The target was UPF0178 protein Sbal195_1808 from Shewanella baltica.

Target sequence: MSDYKIWVDADACPNPIKEILFRAAERKALPLVLVANQMIRVPPSPYINQIRVGAGFDVADQYIVYHVEPTHLVITADIPLAALIIEKGALALNPRGELYTVDNIKQKLTMRDFMEDLRGSGVHTGGPDSFSQADKQAFANSLDKWLVRV

Starting nanobody, numbered sequentially along the chain: EVQLVESGGGLVQPGGSLRLSCAASGFTFSRFAMYWVRQAPGKGLEWVSEIFGDIGITKYPQSVRGRFTISRDNAKNTLYLQMNSLRPEDTAVYYCAKIDFSGIYYNGGEVPLVRGQGTLVTVSS

Here is the predicted structure of the unmutated complex.
């Protein structure tokens, strides 16, 4: 009865994370929808669907926000998107395994805005660490916790 | 029916300010990200700003960052754009816009914008 579903902001989702999600969708018979502006290779499955949207204006993000419901999970590293998902009462999970919550999203958004202002002023801030096996394991663990409710 | 009605445009000197308004109706305003886009004479449509949700997450391209401020009043179904330090290159018709989610967008279908008739901003020098 409750419509559990996973949405993936797929343009920036690491391939190992997509593979974990594909296996979870098959194992749980759980709808998984990947949204991107570019072609994604997905396995044939009644549970796994791809929505390809036009580029520009954050269309992929807004497509997810428009369709998301409180029982859904959204996979994204994009903090503004995560904030909108939390606002709608749903859950967001970072590909590195961090769950975005009502308790932490405001601070993360403030820090992200600060870093964007620094880059706009010419300050070099460096990039994120390489995606690791520990990140993959952390993601799998966090996903498994959510999957208990499915 | 969706209606978006822009106002507040006009003639202004470089360095001046204008505030644009957009009255929205025919949809649940608070559920949608809202956009300002503009079209200069002979040019294509350019994104100017966007605002997400009730908490007011905003984004701007570098060309207007620090000069333009988007805001919304969900109780009044109204979108605003405060434009400061205006330059001649800001001359354009400004449109309030939202994304139309009414169609099916499988396999790369384009998701169209809905916009009003626009309001002309002229920055003369």
């Amino acid at each position: 009865m409750s419509d559990y579903k996973i949405w993936v902001d797929a343009d920036a989702c690491p391939n190992p994370i997509k593979e974990i999600l594909f296996r979870a969708a098959e194992r749980k018979a759980l709808p998984l929808v990947l949204v991107a502006n570019q072609m994604i290779r997905v396995p044939p499955s009644p549970y796994i669907n791809q929505i390809r949207v036009g580029a520009g204006f954050d269309v992929a993000d807004q497509y997810i926000v428009y369709h998301v419901e409180p029982t859904h999970l959204v996979i994204t590293a994009d903090i503004p998107l995560a904030a909108l998902i939390i606002e709608k009462g749903a859950l967001a999970l970072n590909p590195r395994g961090e769950l975005y919550t009502v308790d932490n999203i405001k601070q993360k958004l403030t820090m992200r805005d600060f870093m964007e202002d620094l880059r706009g002023s010419g300050v070099h801030t460096g990039g994120p660490d390489s995606f690791s096996q520990a990140d993959k394991q952390a993601f799998a663990n966090s996903l498994d916790k959510w999957l208990v409710r499915v | 029916e969706v209606q978006l009605v822009e106002s507040g445009g006009g003639l202004v000197q470089p360095g001046g300010s204008l505030r644009l308004s957009c009255a929205a109706s025919g949809f649940t305003f608070s559920r949608f990200a809202m956009y300002w886009v503009r079209q200069a004479p002979g040019k294509g449509l350019e994104w100017v700003s966007e605002i997400f949700g009730d908490i007011g997450i905003t984004k701007y391209p570098q060309s207007v960052r620090g000069r333009f401020t988007i805001s919304r009043d969900n109780a009044k179904n109204t979108l605003y754009l405060q434009m400061n330090s205006l330059r001649p290159e800001d001359t354009a018709v400004y449109y309030c816009a939202k994304i139309d989610f009414s169609g099916i967008y499988y396999n790369g279908g384009e998701v169209p914008l809905v916009r009003g008739q626009g309001t002309l901003v002229t920055v003369s020098s």

Nothing was measured in the laboratory; all structures and effects on binding were computed predictions.

## Round 1: A33->P

What A33->P did, basically, was leave predicted binding as it was. In CDR1, proline rested against target Q62 just as alanine had. Nearby contacts were traded: binder E50 gained a hydrogen bond to target Q62, while binder F32 came off target Y66. The starting design remained the parent, the best design so far.

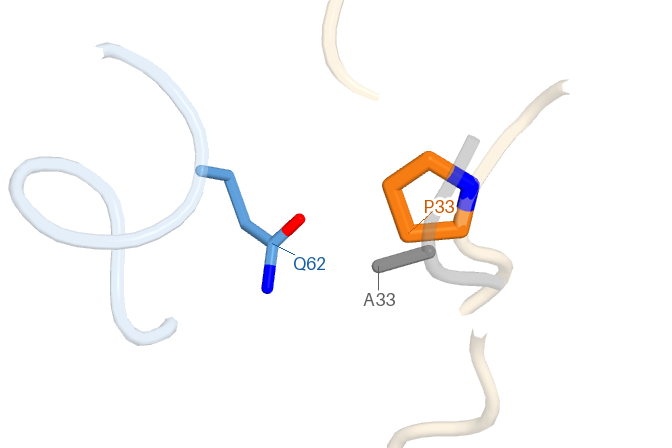
A33->P beside target Q62, with the old side chain in gray, the new one in orange and the target in blue. Here and below, any dashes link polar atoms that lie close in one sampled model; the text goes by what most predictions agree on, which may be fewer bonds.

## Round 2: E50->K

Against the target, E50->K made for an essentially unchanged binder in the prediction, and was not kept. E50 in CDR2 had lain against the like-charged target D58, so reversing its charge might have seemed attractive. The variant could not be placed reliably, which left the lack of benefit unexplained.

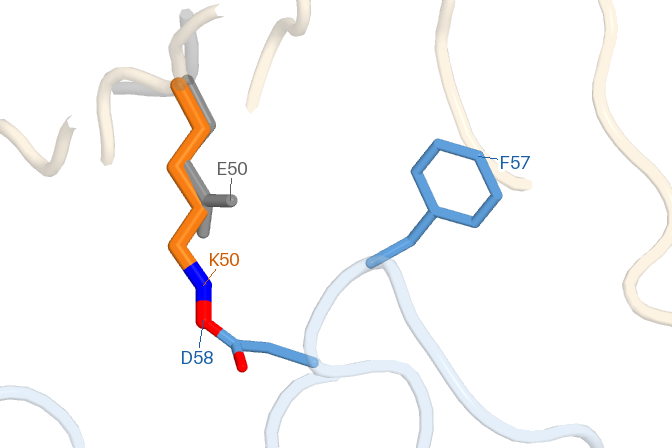
E50->K near target F57 and D58.

## Round 3: F52->M + Y105->D

F52->M + Y105->D rendered the modelled binder no more or less sticky, and the parent stood. F52 in CDR2 had touched target D58, Q62 and L84, whereas Y105 in CDR3 had only grazed target I51, R52 and Y63. The new contacts were uncertain, and the effects of the two mutations could not be separated.

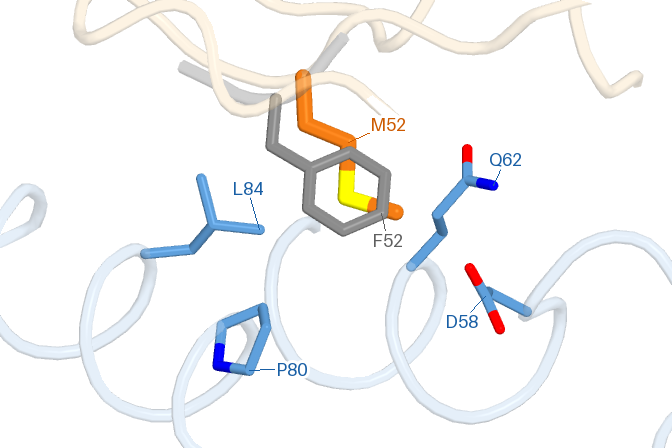
F52->M among target D58, Q62, P80 and L84.

## Round 4: F52->I

For the F52->I variant, the interface was predicted to bind worse, and the mutation was dropped. Isoleucine is hydrophobic like phenylalanine, but branches close to the backbone. That shape may have fitted poorly where the ring had met target D58, Q62 and L84, although there was no dependable structure to confirm it.

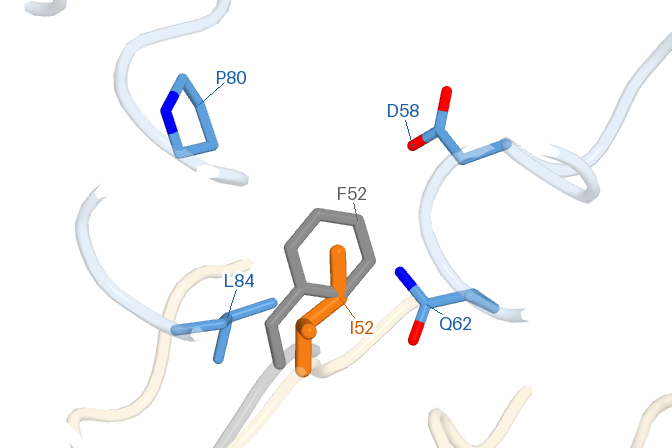
F52->I with target D58, Q62, P80 and L84.

## Round 5: I55->V

For the I55->V variant, the computed affinity held steady, so the parent stayed. I55 in CDR2 had hydrogen-bonded to target E87 through its backbone, which valine could in principle do equally well. The variant's placement was too uncertain to show whether it did.

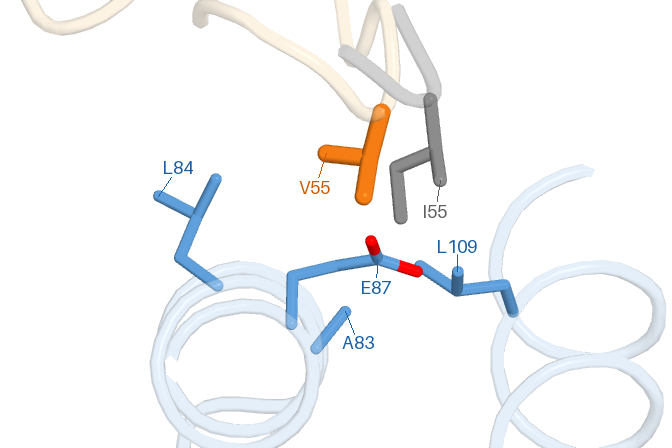
I55->V near target A83, L84, E87 and L109.

## Round 6: K59->V

K59->V reduced predicted binding and was discarded. K59 in CDR2 had formed a salt bridge with target D58 and leaned on target P80. The new arrangement was unresolved, but a short, uncharged valine cannot make a salt bridge, and that loss was the likely cost.

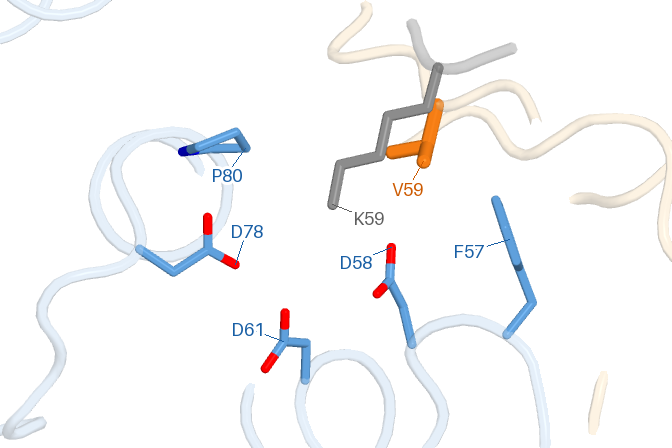
K59->V facing target F57, D58, D61, D78 and P80.

## Round 7: I57->F + Y105->V

I57->F + Y105->V made for a binder predicted to be about as good as the parent, and neither mutation was retained. In CDR2, I57 had contacted target P80 and L84; the new ring met P80 and R112. In CDR3, valine found no stable contact where Y105 had brushed the surface.

The nanobody also shifted, bringing its W47 onto target G56 and losing the backbone hydrogen bonds from its D54 and I55 to target E87. Gains and losses may have cancelled.

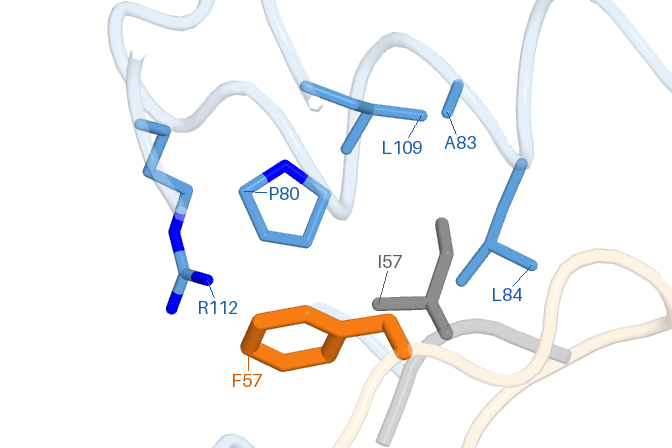
I57->F among target P80, A83, L84, L109 and R112.

## Round 8: I55->F

I55->F left the modelled binder about as sticky as before and was not adopted. It was unclear how the variant sat on the target. With both valine and phenylalanine tolerated, side-chain size seemed to matter little here, consistent with the parent's I55 engaging target E87 through its backbone.

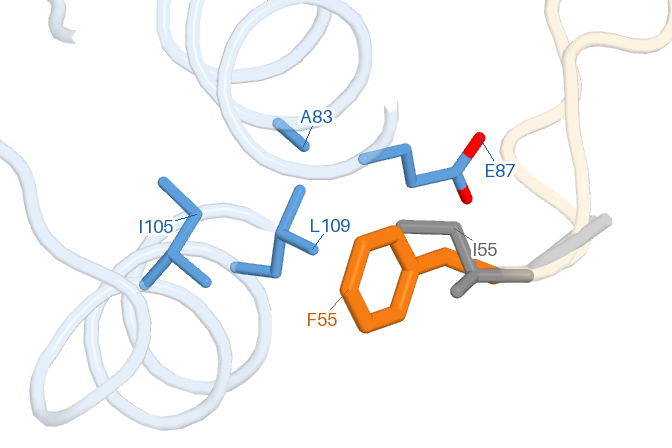
I55->F near target A83, E87, I105 and L109.

## Round 9: D54->S

For the D54->S variant, the interface was predicted to bind better, and this design became the parent. D54 in CDR2 had made a backbone hydrogen bond to target E87 while holding its own negative charge close to that glutamate. Serine kept the backbone bond and added one from its hydroxyl.

Relief of charge repulsion was a plausible cause. CDR3 also gained packing, with binder Y105 on target V53, binder N107 on target R52 and binder V111 on target F57.

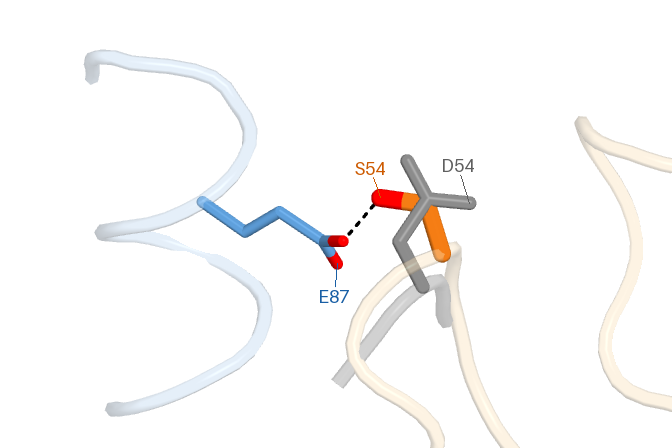
D54->S beside target E87.

## Round 10: V111->Y

With V111->Y, the predicted affinity declined, and the parent was kept. V111 in CDR3 had nestled against target G56, F57 and V59. Tyrosine retained V59 but otherwise lay on target V53 and G54, while binder Y105 and N107 lost their packing on target V53 and R52. The ring may have disturbed its CDR3 neighbours by more than new hydrogen bonds to target Q62 could repay.

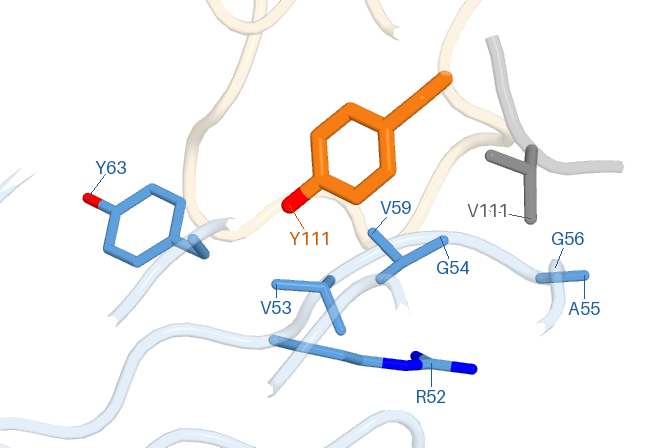
V111->Y along target R52 to G56, with V59 and Y63.

## Round 11: N107->G

N107->G weakened predicted binding slightly and was set aside. N107 in CDR3 had rested on target R52, which glycine scarcely reached, and binder Y105 slipped off target V53. Fresh contacts, including binder I104 with target Y63 and binder Y106 with target I51, may have softened the loss of the side chain.

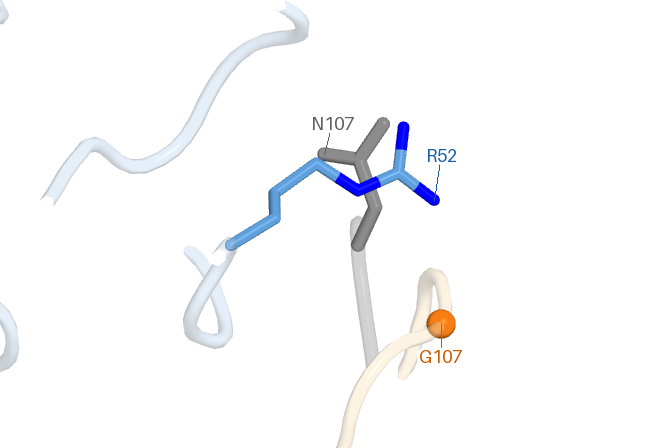
N107->G beside target R52, with the old binder laid onto the new pose.

## Round 12: V111->W

Against the target, V111->W made for a far better binder in the prediction, and it joined S54 in the parent. Where valine had touched target G56, F57 and V59, tryptophan lay on A55 and G56. Such small residues leave a loop's backbone accessible, which could suit a broad, flat indole.

Binder E50 and K59 also closed onto target F57, and E50 gained a hydrogen bond to target Q62. CDR3 gave up packing on target R52, V53 and Y63, so the benefit may have reflected a wider resettling as well as the ring itself.

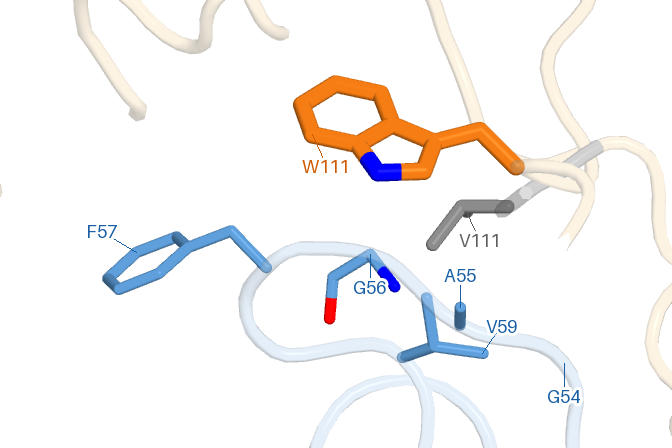
V111->W by target G54, A55, G56, F57 and V59.

## Round 13: F101->E

F101->E rendered the modelled binder far less sticky and was rejected. F101 in CDR3 had pressed against Q62 and Y66 on a target helix. No trustworthy structure emerged for the variant, but glutamate probably sacrificed aromatic packing while introducing a charge that would be costly to bury.

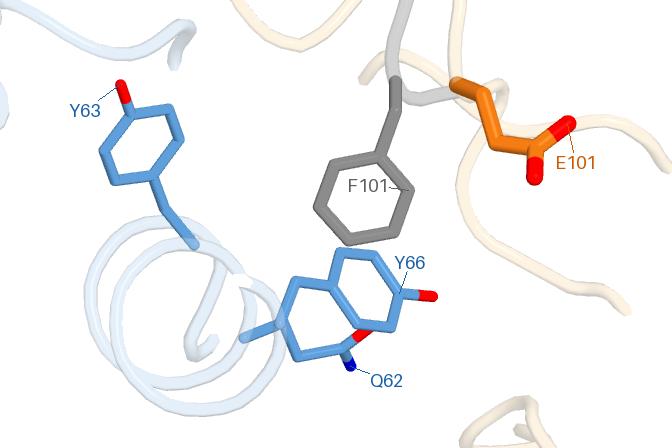
F101->E against target Q62, Y63 and Y66.

## Round 14: W111->I

For the W111->I variant, the interface was predicted to bind far worse, so tryptophan stayed. Isoleucine exchanged the ring's contacts with target A55 and G56 for G56, F57 and V59, the set valine had used. Binder E50 also lost its hold on target F57 and Q62. In this parent, the smaller side chain apparently undid the arrangement gained in round 12.

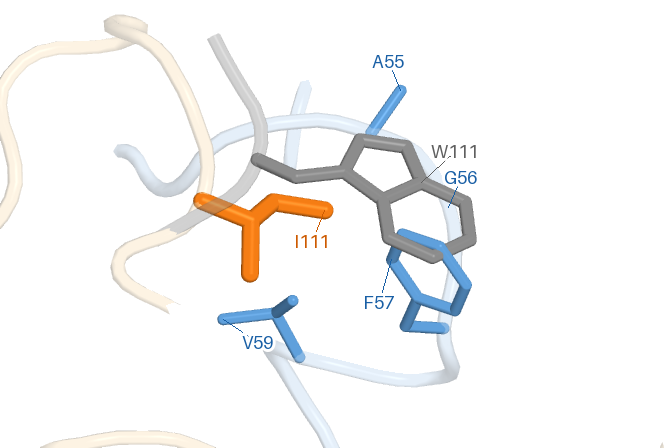
W111->I with target A55, G56, F57 and V59.

## Round 15: I99->V

For the I99->V variant, the expected affinity held steady, and the parent was unchanged. Shortening this CDR3 residue preserved its contact with target Q62 but removed the one with target V59. Either that contact mattered little, or additions elsewhere, such as a hydrogen bond from binder R65 to the backbone of target D113, compensated.

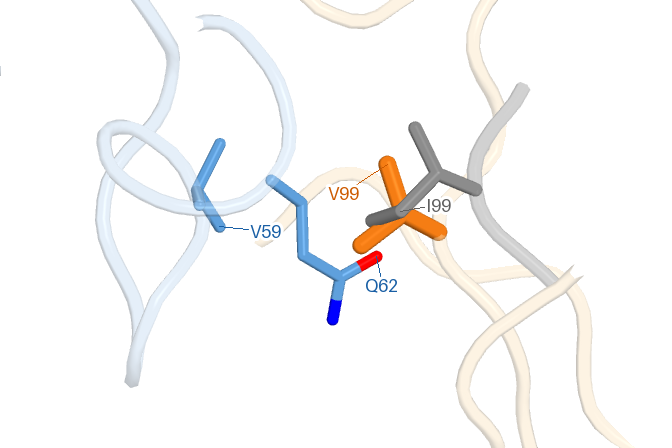
I99->V between target V59 and Q62.

## Round 16: F52->V + P112->I

F52->V + P112->I probably reduced predicted binding, and the pair was not carried forward. In this parent F52 had touched target L84; valine reached both L84 and Q62. In CDR3, P112 had sat against target V59, whereas isoleucine found no lasting partner. Binder E50 again let go of target F57 and Q62. Either mutation could have been responsible, though valine shares the branched shape of the isoleucine in round 4.

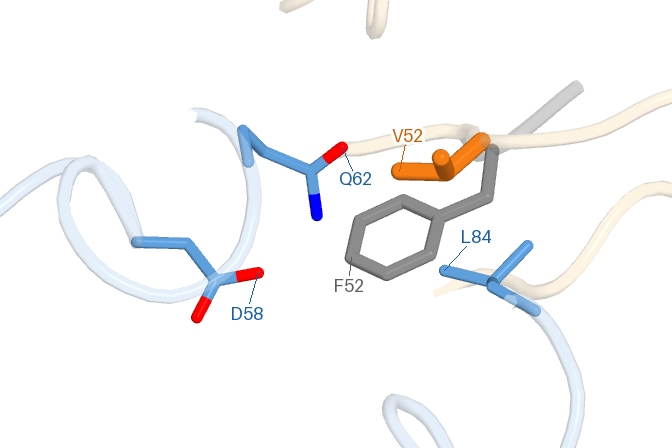
F52->V near target D58, Q62 and L84.

## Round 17: K59->H

K59->H made for a worse binder in the prediction and was dropped. By this stage K59 had salt bridges to target D58 and D78. Histidine, shorter and mostly uncharged at neutral pH, kept the packing on target F57 and P80 but bridged to neither aspartate. Binder Y35 also lost its hydrogen bond to the backbone of target F57. Together with round 6, this suggested that the position needed lysine's charge and reach.

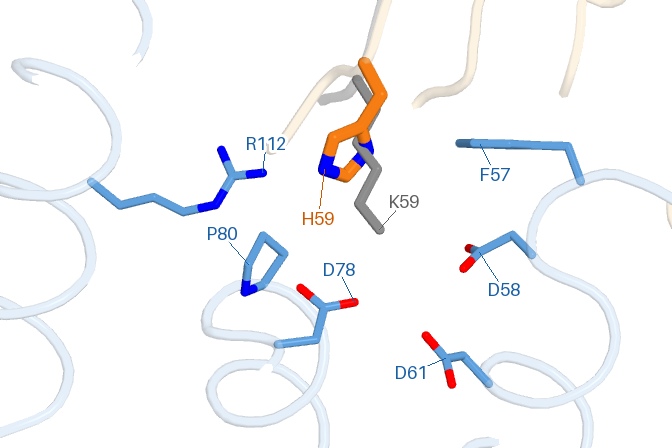
K59->H among target F57, D58, D61, D78, P80 and R112.

## Round 18: S54->N

S54->N rendered the modelled binder neither more nor less sticky, and serine was retained. Serine's side chain had hydrogen-bonded to target E87; asparagine lay against that residue and bonded to it through the backbone. The similar performance of these neutral residues supported the inference that aspartate's charge had been the original liability.

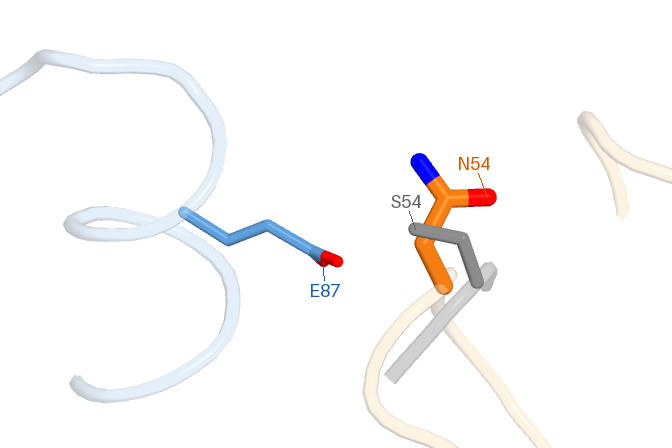
S54->N next to target E87.

## Round 19: F52->M + W111->V

For the F52->M + W111->V variant, the interface was predicted to bind better, and both mutations were kept. M52 met target P80 where phenylalanine had met L84, and V111 touched target G54 and V59 in place of tryptophan's A55 and G56.

The nanobody moved, bringing its framework residues W47 and P61 onto target G56 and F57, respectively, and its I55 onto target P80. Binder E50 lost its hydrogen bond to target Q62. Flexible methionine may have permitted a seating that no longer depended on the indole, but neither mutation was tried alone in this parent.

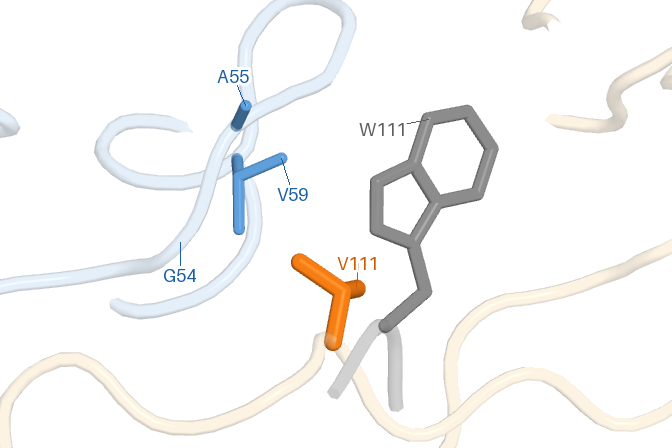
W111->V near target G54, A55 and V59, with the old binder laid onto the new pose.

## The resulting design

The round 19 design was the best overall, with predicted binding far better than the start. Because position 111 had returned to valine, its net mutations were only F52->M + D54->S.

Final sequence: EVQLVESGGGLVQPGGSLRLSCAASGFTFSRFAMYWVRQAPGKGLEWVSEIMGSIGITKYPQSVRGRFTISRDNAKNTLYLQMNSLRPEDTAVYYCAKIDFSGIYYNGGEVPLVRGQGTLVTVSS

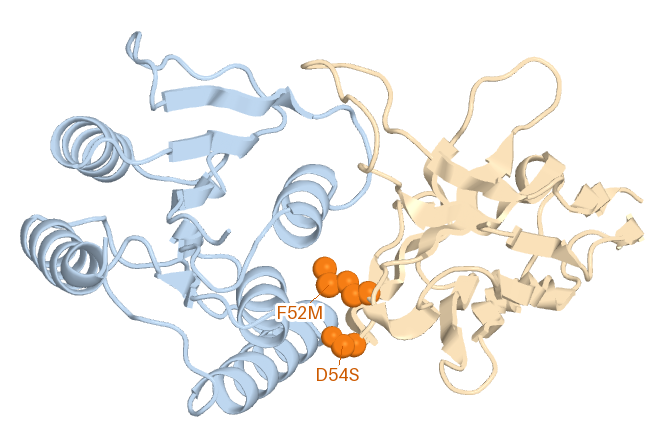
The whole final complex, with the target in pale blue, the binder in pale orange and the side chains changed by F52->M + D54->S as orange spheres.

## What the predictions favored

In the confidently modelled final interface, target F57 was surrounded by binder Y35, W47, E50, K59 and P61, with Y35 also hydrogen-bonding to its backbone. Binder F101 lay along the target helix at Q62, Y63, Y66 and H67, while binder M52, I55 and I57 gathered around target P80. Binder Y105, N107 and G108 hydrogen-bonded to the target backbone between Q50 and G54. Several of these binder residues, including Y35 and W47, were never mutated, so their importance rested on the structure alone.

The clearest preferences on the binder were an aromatic residue at 101, a long, positively charged side chain at 59 facing target D58, and a neutral polar residue at 54 beside target E87. Asparagine at 107 had a slight edge over glycine. Positions 33, 50, 55 and 99 tolerated the substitutions tried without benefiting from them.

Binder positions 52 and 111 appeared best chosen together. With F52, the predictions strongly favored tryptophan at 111 over valine or isoleucine, and tyrosine was no substitute; the most favored pairing was M52 with V111. The predictions argued against negative charge at 54 or 101, against losing the salt bridge at 59, and against isoleucine, and less certainly valine, at 52.